The target is a hemerythrin-like domain-containing protein from Rubricoccus marinus, with this sequence: MRGGMGEDMDTIHALLADHQAIERRVVDRSDGVETWTESDDPEVAARIREHVRQMDARLEDGRPIRRWDPLFAEIFEHADAITMEIEDTERGVRVVETSNDPYVVRLIQQHAHRAVSEFVDRGMDRAHEPTPLPEGY

The starting binder was this 117-residue nanobody: QVQLQESGGGLVQPGGSLRLSCAASGSNVIIYYMGWYRQAPGKQRELVAAISYSGSTNYADSVKGRFTISRDNAKNTVYLQMNSLKPEDTAVYYCTAGEGDDWQFYWGQGTQVTVSS

A model of the two together, with the target as the first chain:
């Protein structure tokens, strides 16, 4: 098996294929964002938890993904300014992302609203499209 | 820069068979995922089948038992064997590929499959 690379891609692909089974809520904070990503399908819920932890590991290790997307490239340039707290729920995961840098807060909120929520709404077709940086950034 | 070349589409009668092929070129890294989506006029593009580098498969419910996806890793080529075709299978079929771990996906230009008497 080829390390963690193949596992991350398997998880991402499965979630994009099952995007209609995913429910998501986003609440802006002054210092970041609080999100719930959940599913009534236990297999989808498990994959959501796995995916969030895979992305947290990449952020901690400085291993970017999706470098061709302007928002993702900028987020990984500021990875050390982002704090992610992850808590499992019965149906998925609750995540709080924060930063002391107000420009990084804008990136966190843009990612939650214009990337992840759109992936959930539109699936693979959205995944092929770039995400713009926040207005005025 | 990955380029995807589809072939094998065409006109076929209901109950017939077609085999689609898609070859990926231009990549120096493993093409981890390959797959097929389809889009009928006026409808959203939908998953048909996907296959990982290790051979794990995923199929849309509407094609299970009729379609078989396979791949040749040495040639970076994915195949879709379509049996027992129905008029509802009429669509443009698009090859897609996921390169490496950068979460970057590519589409082919599509090949038309028409199932009509």

Structures and binding outcomes alike were predicted by computer, not measured. Residues are numbered sequentially along each chain, without an antibody numbering scheme, and all mutations are in the binder.

The site comprised a helical stretch of the target around Met9, His13 and Ala17, a loop from Pro64 to Trp68, and a patch around Met124 and His128. The binder's CDR1 lay against the first of these. CDR3 reached the loop, with Trp103 among hydrophobic target side chains, while Phe105 and the framework residues Tyr37 and Trp107 covered the patch. Each design was compared with the baseline, the best design up to that point.

The first design carried Tyr33→Asn and Tyr53→Leu, and computed binding was essentially unchanged. In CDR1, asparagine kept the tyrosine's contact with target His13 and added a hydrogen bond to Asp10. Position 53, in CDR2, made no consistent contact with either side chain. Binder Asp101 and Trp103 lost some packing, which may have offset the new bond. The starting sequence remained the baseline.

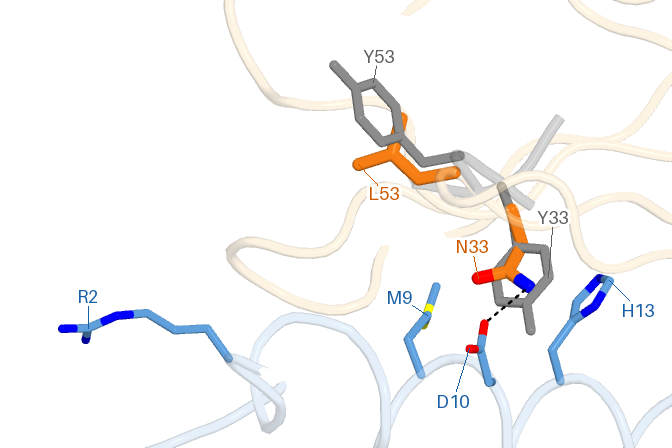
Tyr33→Asn and Tyr53→Leu with target Met9, Asp10 and His13, showing old side chains in gray, new ones in orange and target residues in blue. Here and below, any dashes link polar atoms that lie close in one sampled model; the description keeps to bonds found in a majority of the models.

With Tyr32→Thr, Asn58→Val, Asp101→Glu and Phe105→Arg, predicted binding was weaker. The complex could not be modelled reliably, so only the old contacts were informative. Tyr32 had rested on target Gly6 and Met9, Asn58 had grazed Ala17, and Asp101 had formed a salt bridge with target Arg58. Phe105 had covered target Met124 and His128, plausibly a poor place for a charge, but no single mutation could be blamed.

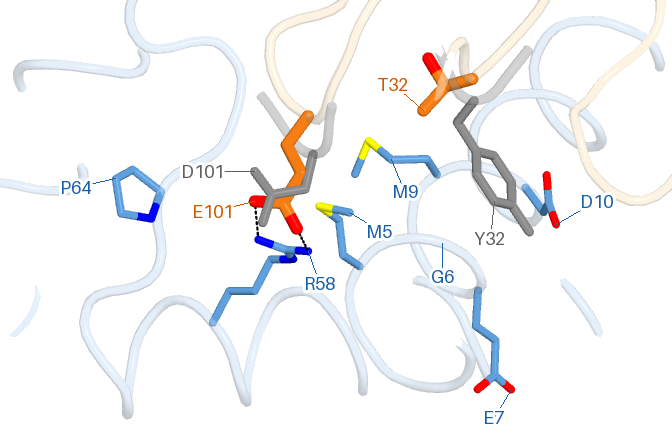
Asp101→Glu and Tyr32→Thr with target Met5, Gly6, Met9 and Arg58.

Ala50→Tyr, made alone, sent computed binding sharply up. The small CDR2 alanine had hardly reached target His13, whereas tyrosine lay against both His13 and Ala17, one helical turn apart. The ring probably filled vacant space along that helix, outweighing the lost contacts of binder Asp101 with target Met5 and of Trp103 with target Phe119. This design became the baseline.

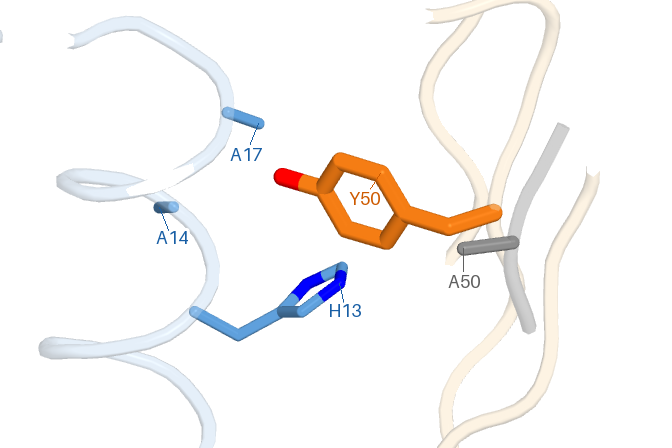
Ala50→Tyr with target His13, Ala14 and Ala17.

Tyr33→Trp with Phe105→Glu was far inferior by the score and yielded no dependable pose. In the baseline, Tyr33 touched target His13 and Met124, and Phe105 sat against Met124, Ala127 and His128. Burying a carboxylate on that largely nonpolar patch would probably be costly, although the bulkier tryptophan may also have fitted badly. Both mutations were dropped.

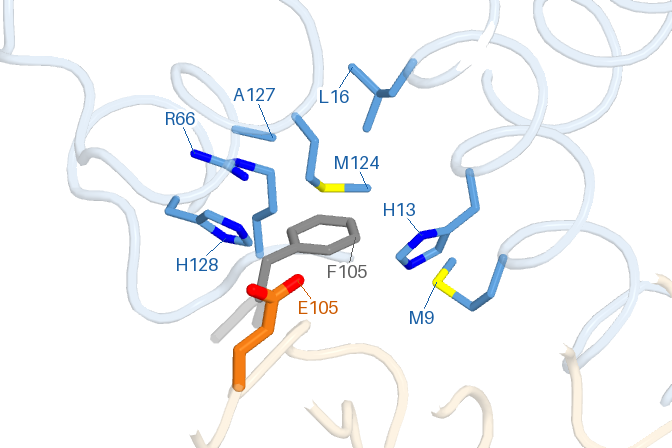
Phe105→Glu with target Leu16, Met124, Ala127 and His128.

After Tyr50→Ser and Trp103→Tyr, predicted binding was much weaker. Serine hydrogen-bonded to target His13 but gave up the ring's packing against His13 and Ala17. At CDR3 position 103, tryptophan had touched target Met9, Ile12, Ile65 and Arg66. Tyrosine retained only Met9 of these, alongside a backbone hydrogen bond to Trp68. Both smaller side chains seemed to leave surface uncovered, and their costs could not be separated.

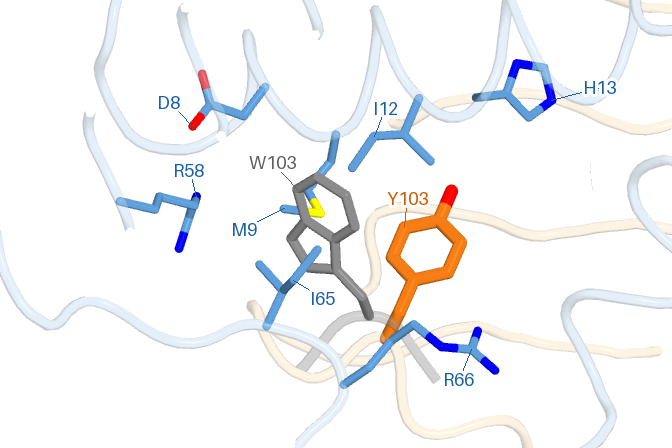
Trp103→Tyr with target Met9, Ile12, Ile65 and Arg66.

The pair Tyr50→Phe and Gly98→Tyr took computed binding a long way down. Without the hydroxyl, ring 50 still met target His13 but no longer Ala17. The new CDR3 tyrosine reached target Met124 and His128, hydrogen-bonding to the latter, while binder Phe105 lost Met124. Tyr98 may therefore have competed with Phe105 for the same surface, so the result did not isolate the value of the Tyr50 hydroxyl.

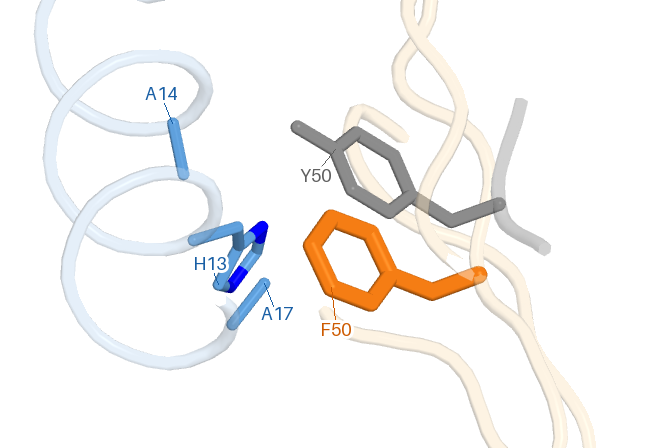
Tyr50→Phe with target His13, Ala14 and Ala17.

Tyr33→Ser and Asp102→Glu together were inferior by the score. Serine kept contact with target His13 and hydrogen-bonded to it, but did not reach Met124. Glutamate preserved most of the aspartate's hold on the target loop, including the salt bridge to Arg67, though it lost a hydrogen bond to the Arg66 backbone. These losses may have mattered more than the new contacts of binder Tyr50 with target Ala14 and of Trp103 with target His51.

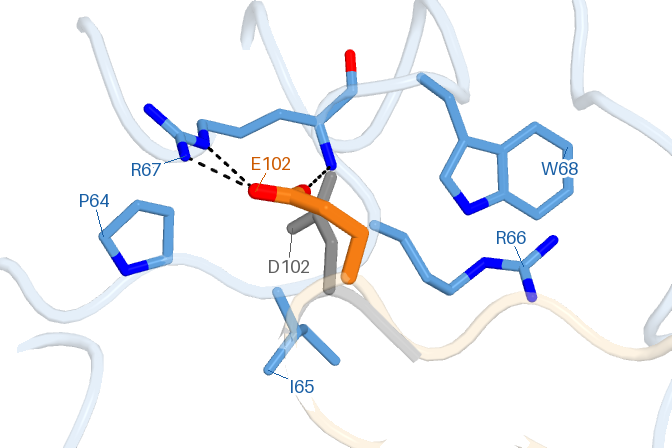
Asp102→Glu with target Arg66, Arg67 and Trp68.

On its own, Gln104→Arg gave weaker predicted binding. Both side chains lay against target Trp68 from CDR3. Binder Thr96 even gained a hydrogen bond to target His128, and Trp103 regained target Phe119. The contacts did not explain the decline, and the baseline stayed as it was.

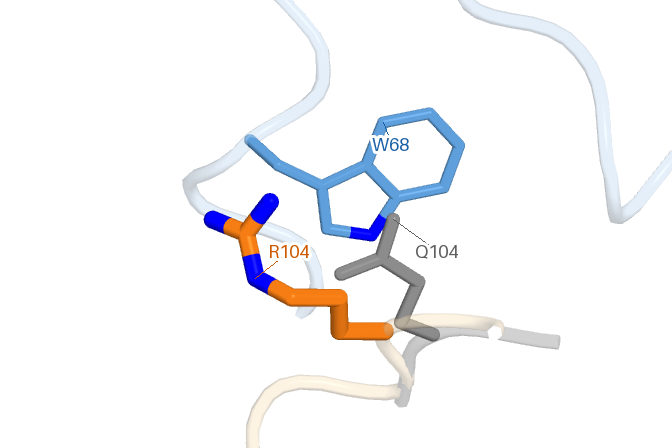
Gln104→Arg with target Trp68.

Computed binding went steeply down with Ile30→Thr and Tyr33→Lys, and the binder could not be placed with confidence. These CDR1 residues had provided packing, Ile30 against target Met5 and Tyr33 against His13 and Met124. A more polar residue at one position and a positive charge at the other may have suited those surfaces poorly.

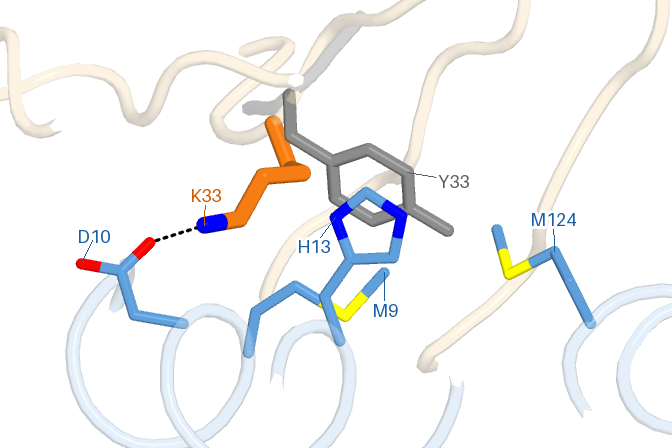
Tyr33→Lys with target Met9, Asp10, His13 and Met124.

A design combining Tyr33→Phe, Gly100→Ile, Asp101→Tyr and Phe105→Met was much inferior by the score, again with an uncertain pose. Gly100 had only brushed target Met9, and Asp101 no longer had a regular partner. Bulky replacements there might have reshaped CDR3. The design also removed the hydroxyl of Tyr33 and the ring that Phe105 laid on the target's Met124 patch, leaving several possible causes.

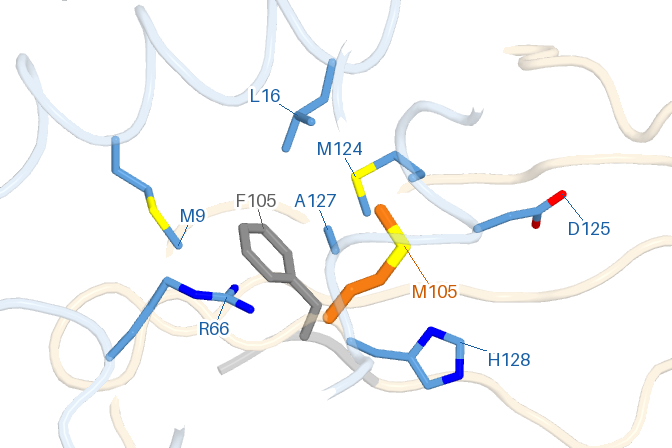
Phe105→Met overlaid on the baseline's pose, with target Met124, Ala127 and His128.

Predicted binding was weaker for Tyr32→Val, Ser52→Phe, Thr96→Glu and Glu99→Gln. Valine held target Met9 but lost Gly6, and phenylalanine turned a faint CDR2 contact with Asp10 into fuller packing. In CDR3, Glu96 newly met target Met124 and hydrogen-bonded to His128, while Gln99 just reached Met9. Binder Phe105 gained a backbone hydrogen bond to target His128, but Tyr33 lost Met124. The added contacts brought no net benefit, perhaps because they put a charge beside a methionine and a nonpolar ring beside a carboxylate.

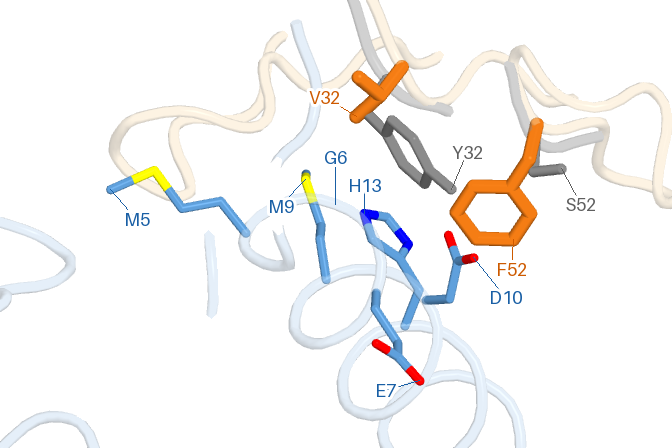
Tyr32→Val and Ser52→Phe with target Gly6, Met9 and Asp10.

Tyr50→His, Gly100→Asn, Asp102→Thr and Trp103→Phe made predicted binding far weaker and left no trustworthy model of the complex. The design gave up a glycine near target Met9 and the aspartate paired with target Arg67. It also shrank the rings at binder positions 50 and 103, as the earlier Ser50 and Tyr103 design had done. That shared loss of packing was a plausible cause, though not an isolated one.

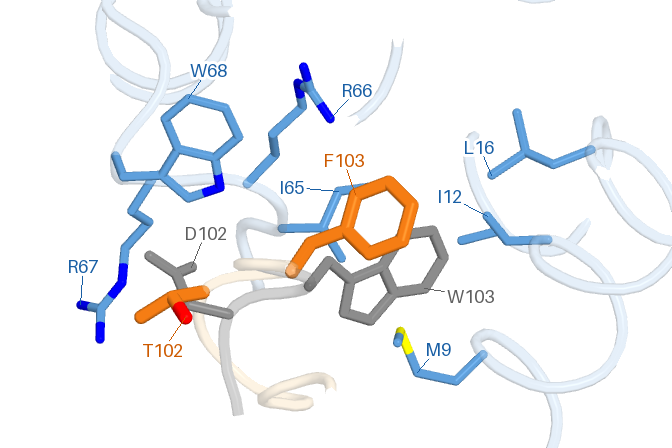
Trp103→Phe and Asp102→Thr with target Met9, Ile12, Ile65, Arg66 and Arg67.

With Tyr32→Lys, Tyr50→Ser, Glu99→Phe and Gln104→Leu, computed binding went down heavily. Lysine touched target Met5 instead of Gly6 and Met9, Phe99 only skimmed Met9, and leucine kept the contact with Trp68. Serine scarcely met target His13, and binder Tyr33 lost target Met124. Gains elsewhere, including a hydrogen bond from framework Gln44 to target Gln20, did not compensate. Every design that replaced Tyr50 had now fared much worse, though each included other mutations.

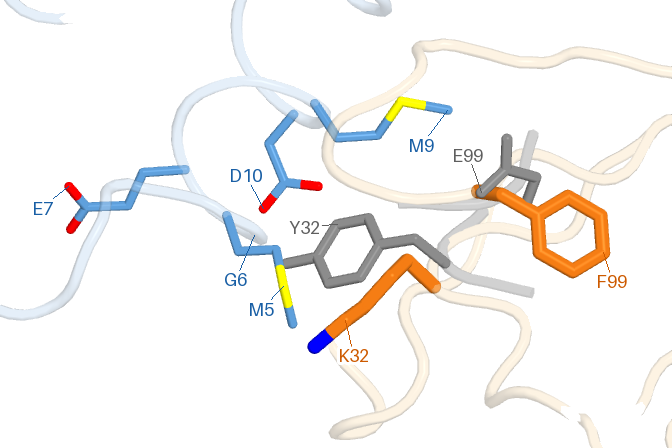
Tyr32→Lys and Glu99→Phe with target Met5, Gly6 and Met9.

The combination of Tyr32→Asp, Gly98→Ser, Asp102→Thr and Gln104→Arg was superior by the score and became the baseline. Serine added a hydrogen bond to target His13, possibly fitting where tyrosine had been too large. Asp32 kept only a faint contact with target Met9, while neighbouring Tyr33 traded target Met124 for packing and hydrogen bonding with Asp10. Binder Gln44 also bonded to target Gln20.

Thr102 lost the salt bridge to target Arg67 but preserved backbone hydrogen bonds with Arg66 and Trp68, showing that the ion pair was dispensable here. Arg104 still lay against target Trp68. Since it had been unfavorable alone, either the other mutations outweighed it or its effect depended on them.

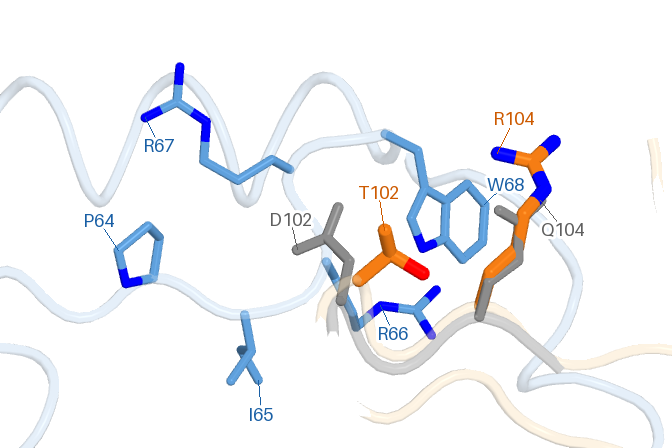
Asp102→Thr and Gln104→Arg with target Arg66, Arg67 and Trp68.

Tyr53→Leu and Asp101→Ser made predicted binding stronger, and both were carried forward. Position 53 remained without a lasting target contact, and serine, like aspartate, only grazed target Met5. The contacts offered no explanation. Removing a charge that had lost its salt bridge to target Arg58 might have helped, but this was not tested alone.

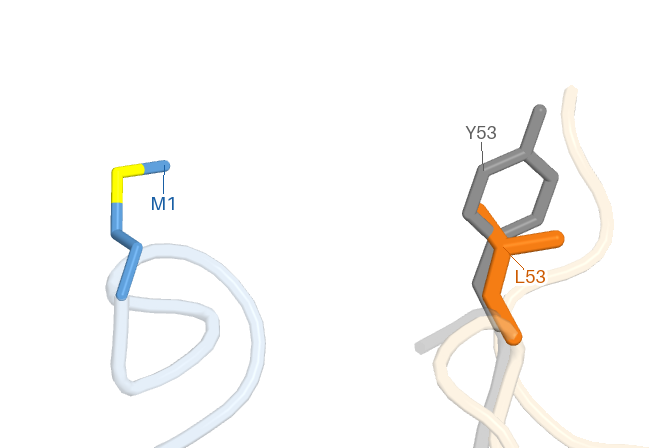
Tyr53→Leu with target Met1.

Computed binding went up with Asp32→Glu and Tyr33→Met, which were both kept. The longer glutamate restored packing against target Gly6 and Met9, where aspartate had by then only brushed Met5. Methionine retained the tyrosine's contacts with target Met9, Asp10 and His13 while giving up its hydrogen bonds to Asp10. Binder Ser98 also gained contact with target Met9. Closer packing around that methionine may have been worth more than the lost bonds.

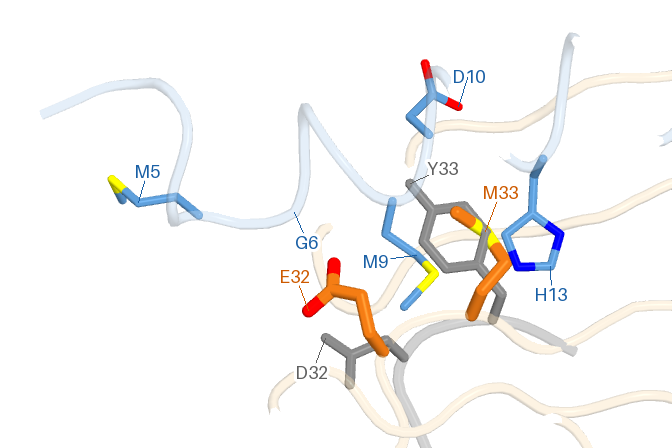
Tyr33→Met and Asp32→Glu with target Gly6, Met9, Asp10 and His13.

That design was the best overall, with a confidently modelled interface and far stronger predicted binding than the start. Its sequence was: QVQLQESGGGLVQPGGSLRLSCAASGSNVIIEMMGWYRQAPGKQRELVAYISLSGSTNYADSVKGRFTISRDNAKNTVYLQMNSLKPEDTAVYYCTASEGSTWRFYWGQGTQVTVSS

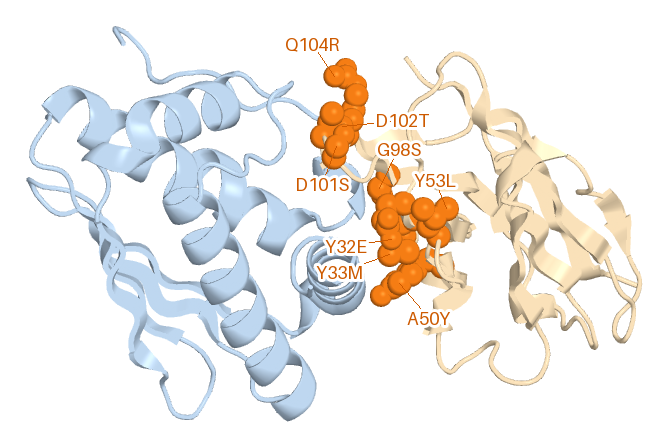
The final complex, with the target in pale blue, the binder in pale orange and side chains that differ from the start as orange spheres.

The predictions favored, most clearly, tyrosine at binder position 50, where it covered target His13 and finally hydrogen-bonded to the Ala14 backbone. Along the same stretch, they favored the long side chains of Glu32 and Met33 around target Met9 and a small Ser98 bonded to His13, although these were only tested in combinations. The best design also retained Trp103 against target Met9, Ile12, Met55 and Ile65, and Phe105, flanked by Tyr37 and Trp107, over the target's Met124 patch. Binder position 102 supplied backbone hydrogen bonds to the target loop and did not need a charge. Framework Arg45 kept its salt bridge to target Asp125.

The predictions argued against smaller residues at binder positions 50 and 103, replacing Phe105, and bulk at 98, with the caveat that each came alongside other mutations. Extra hydrogen bonds were a poor guide when they came at the expense of packing.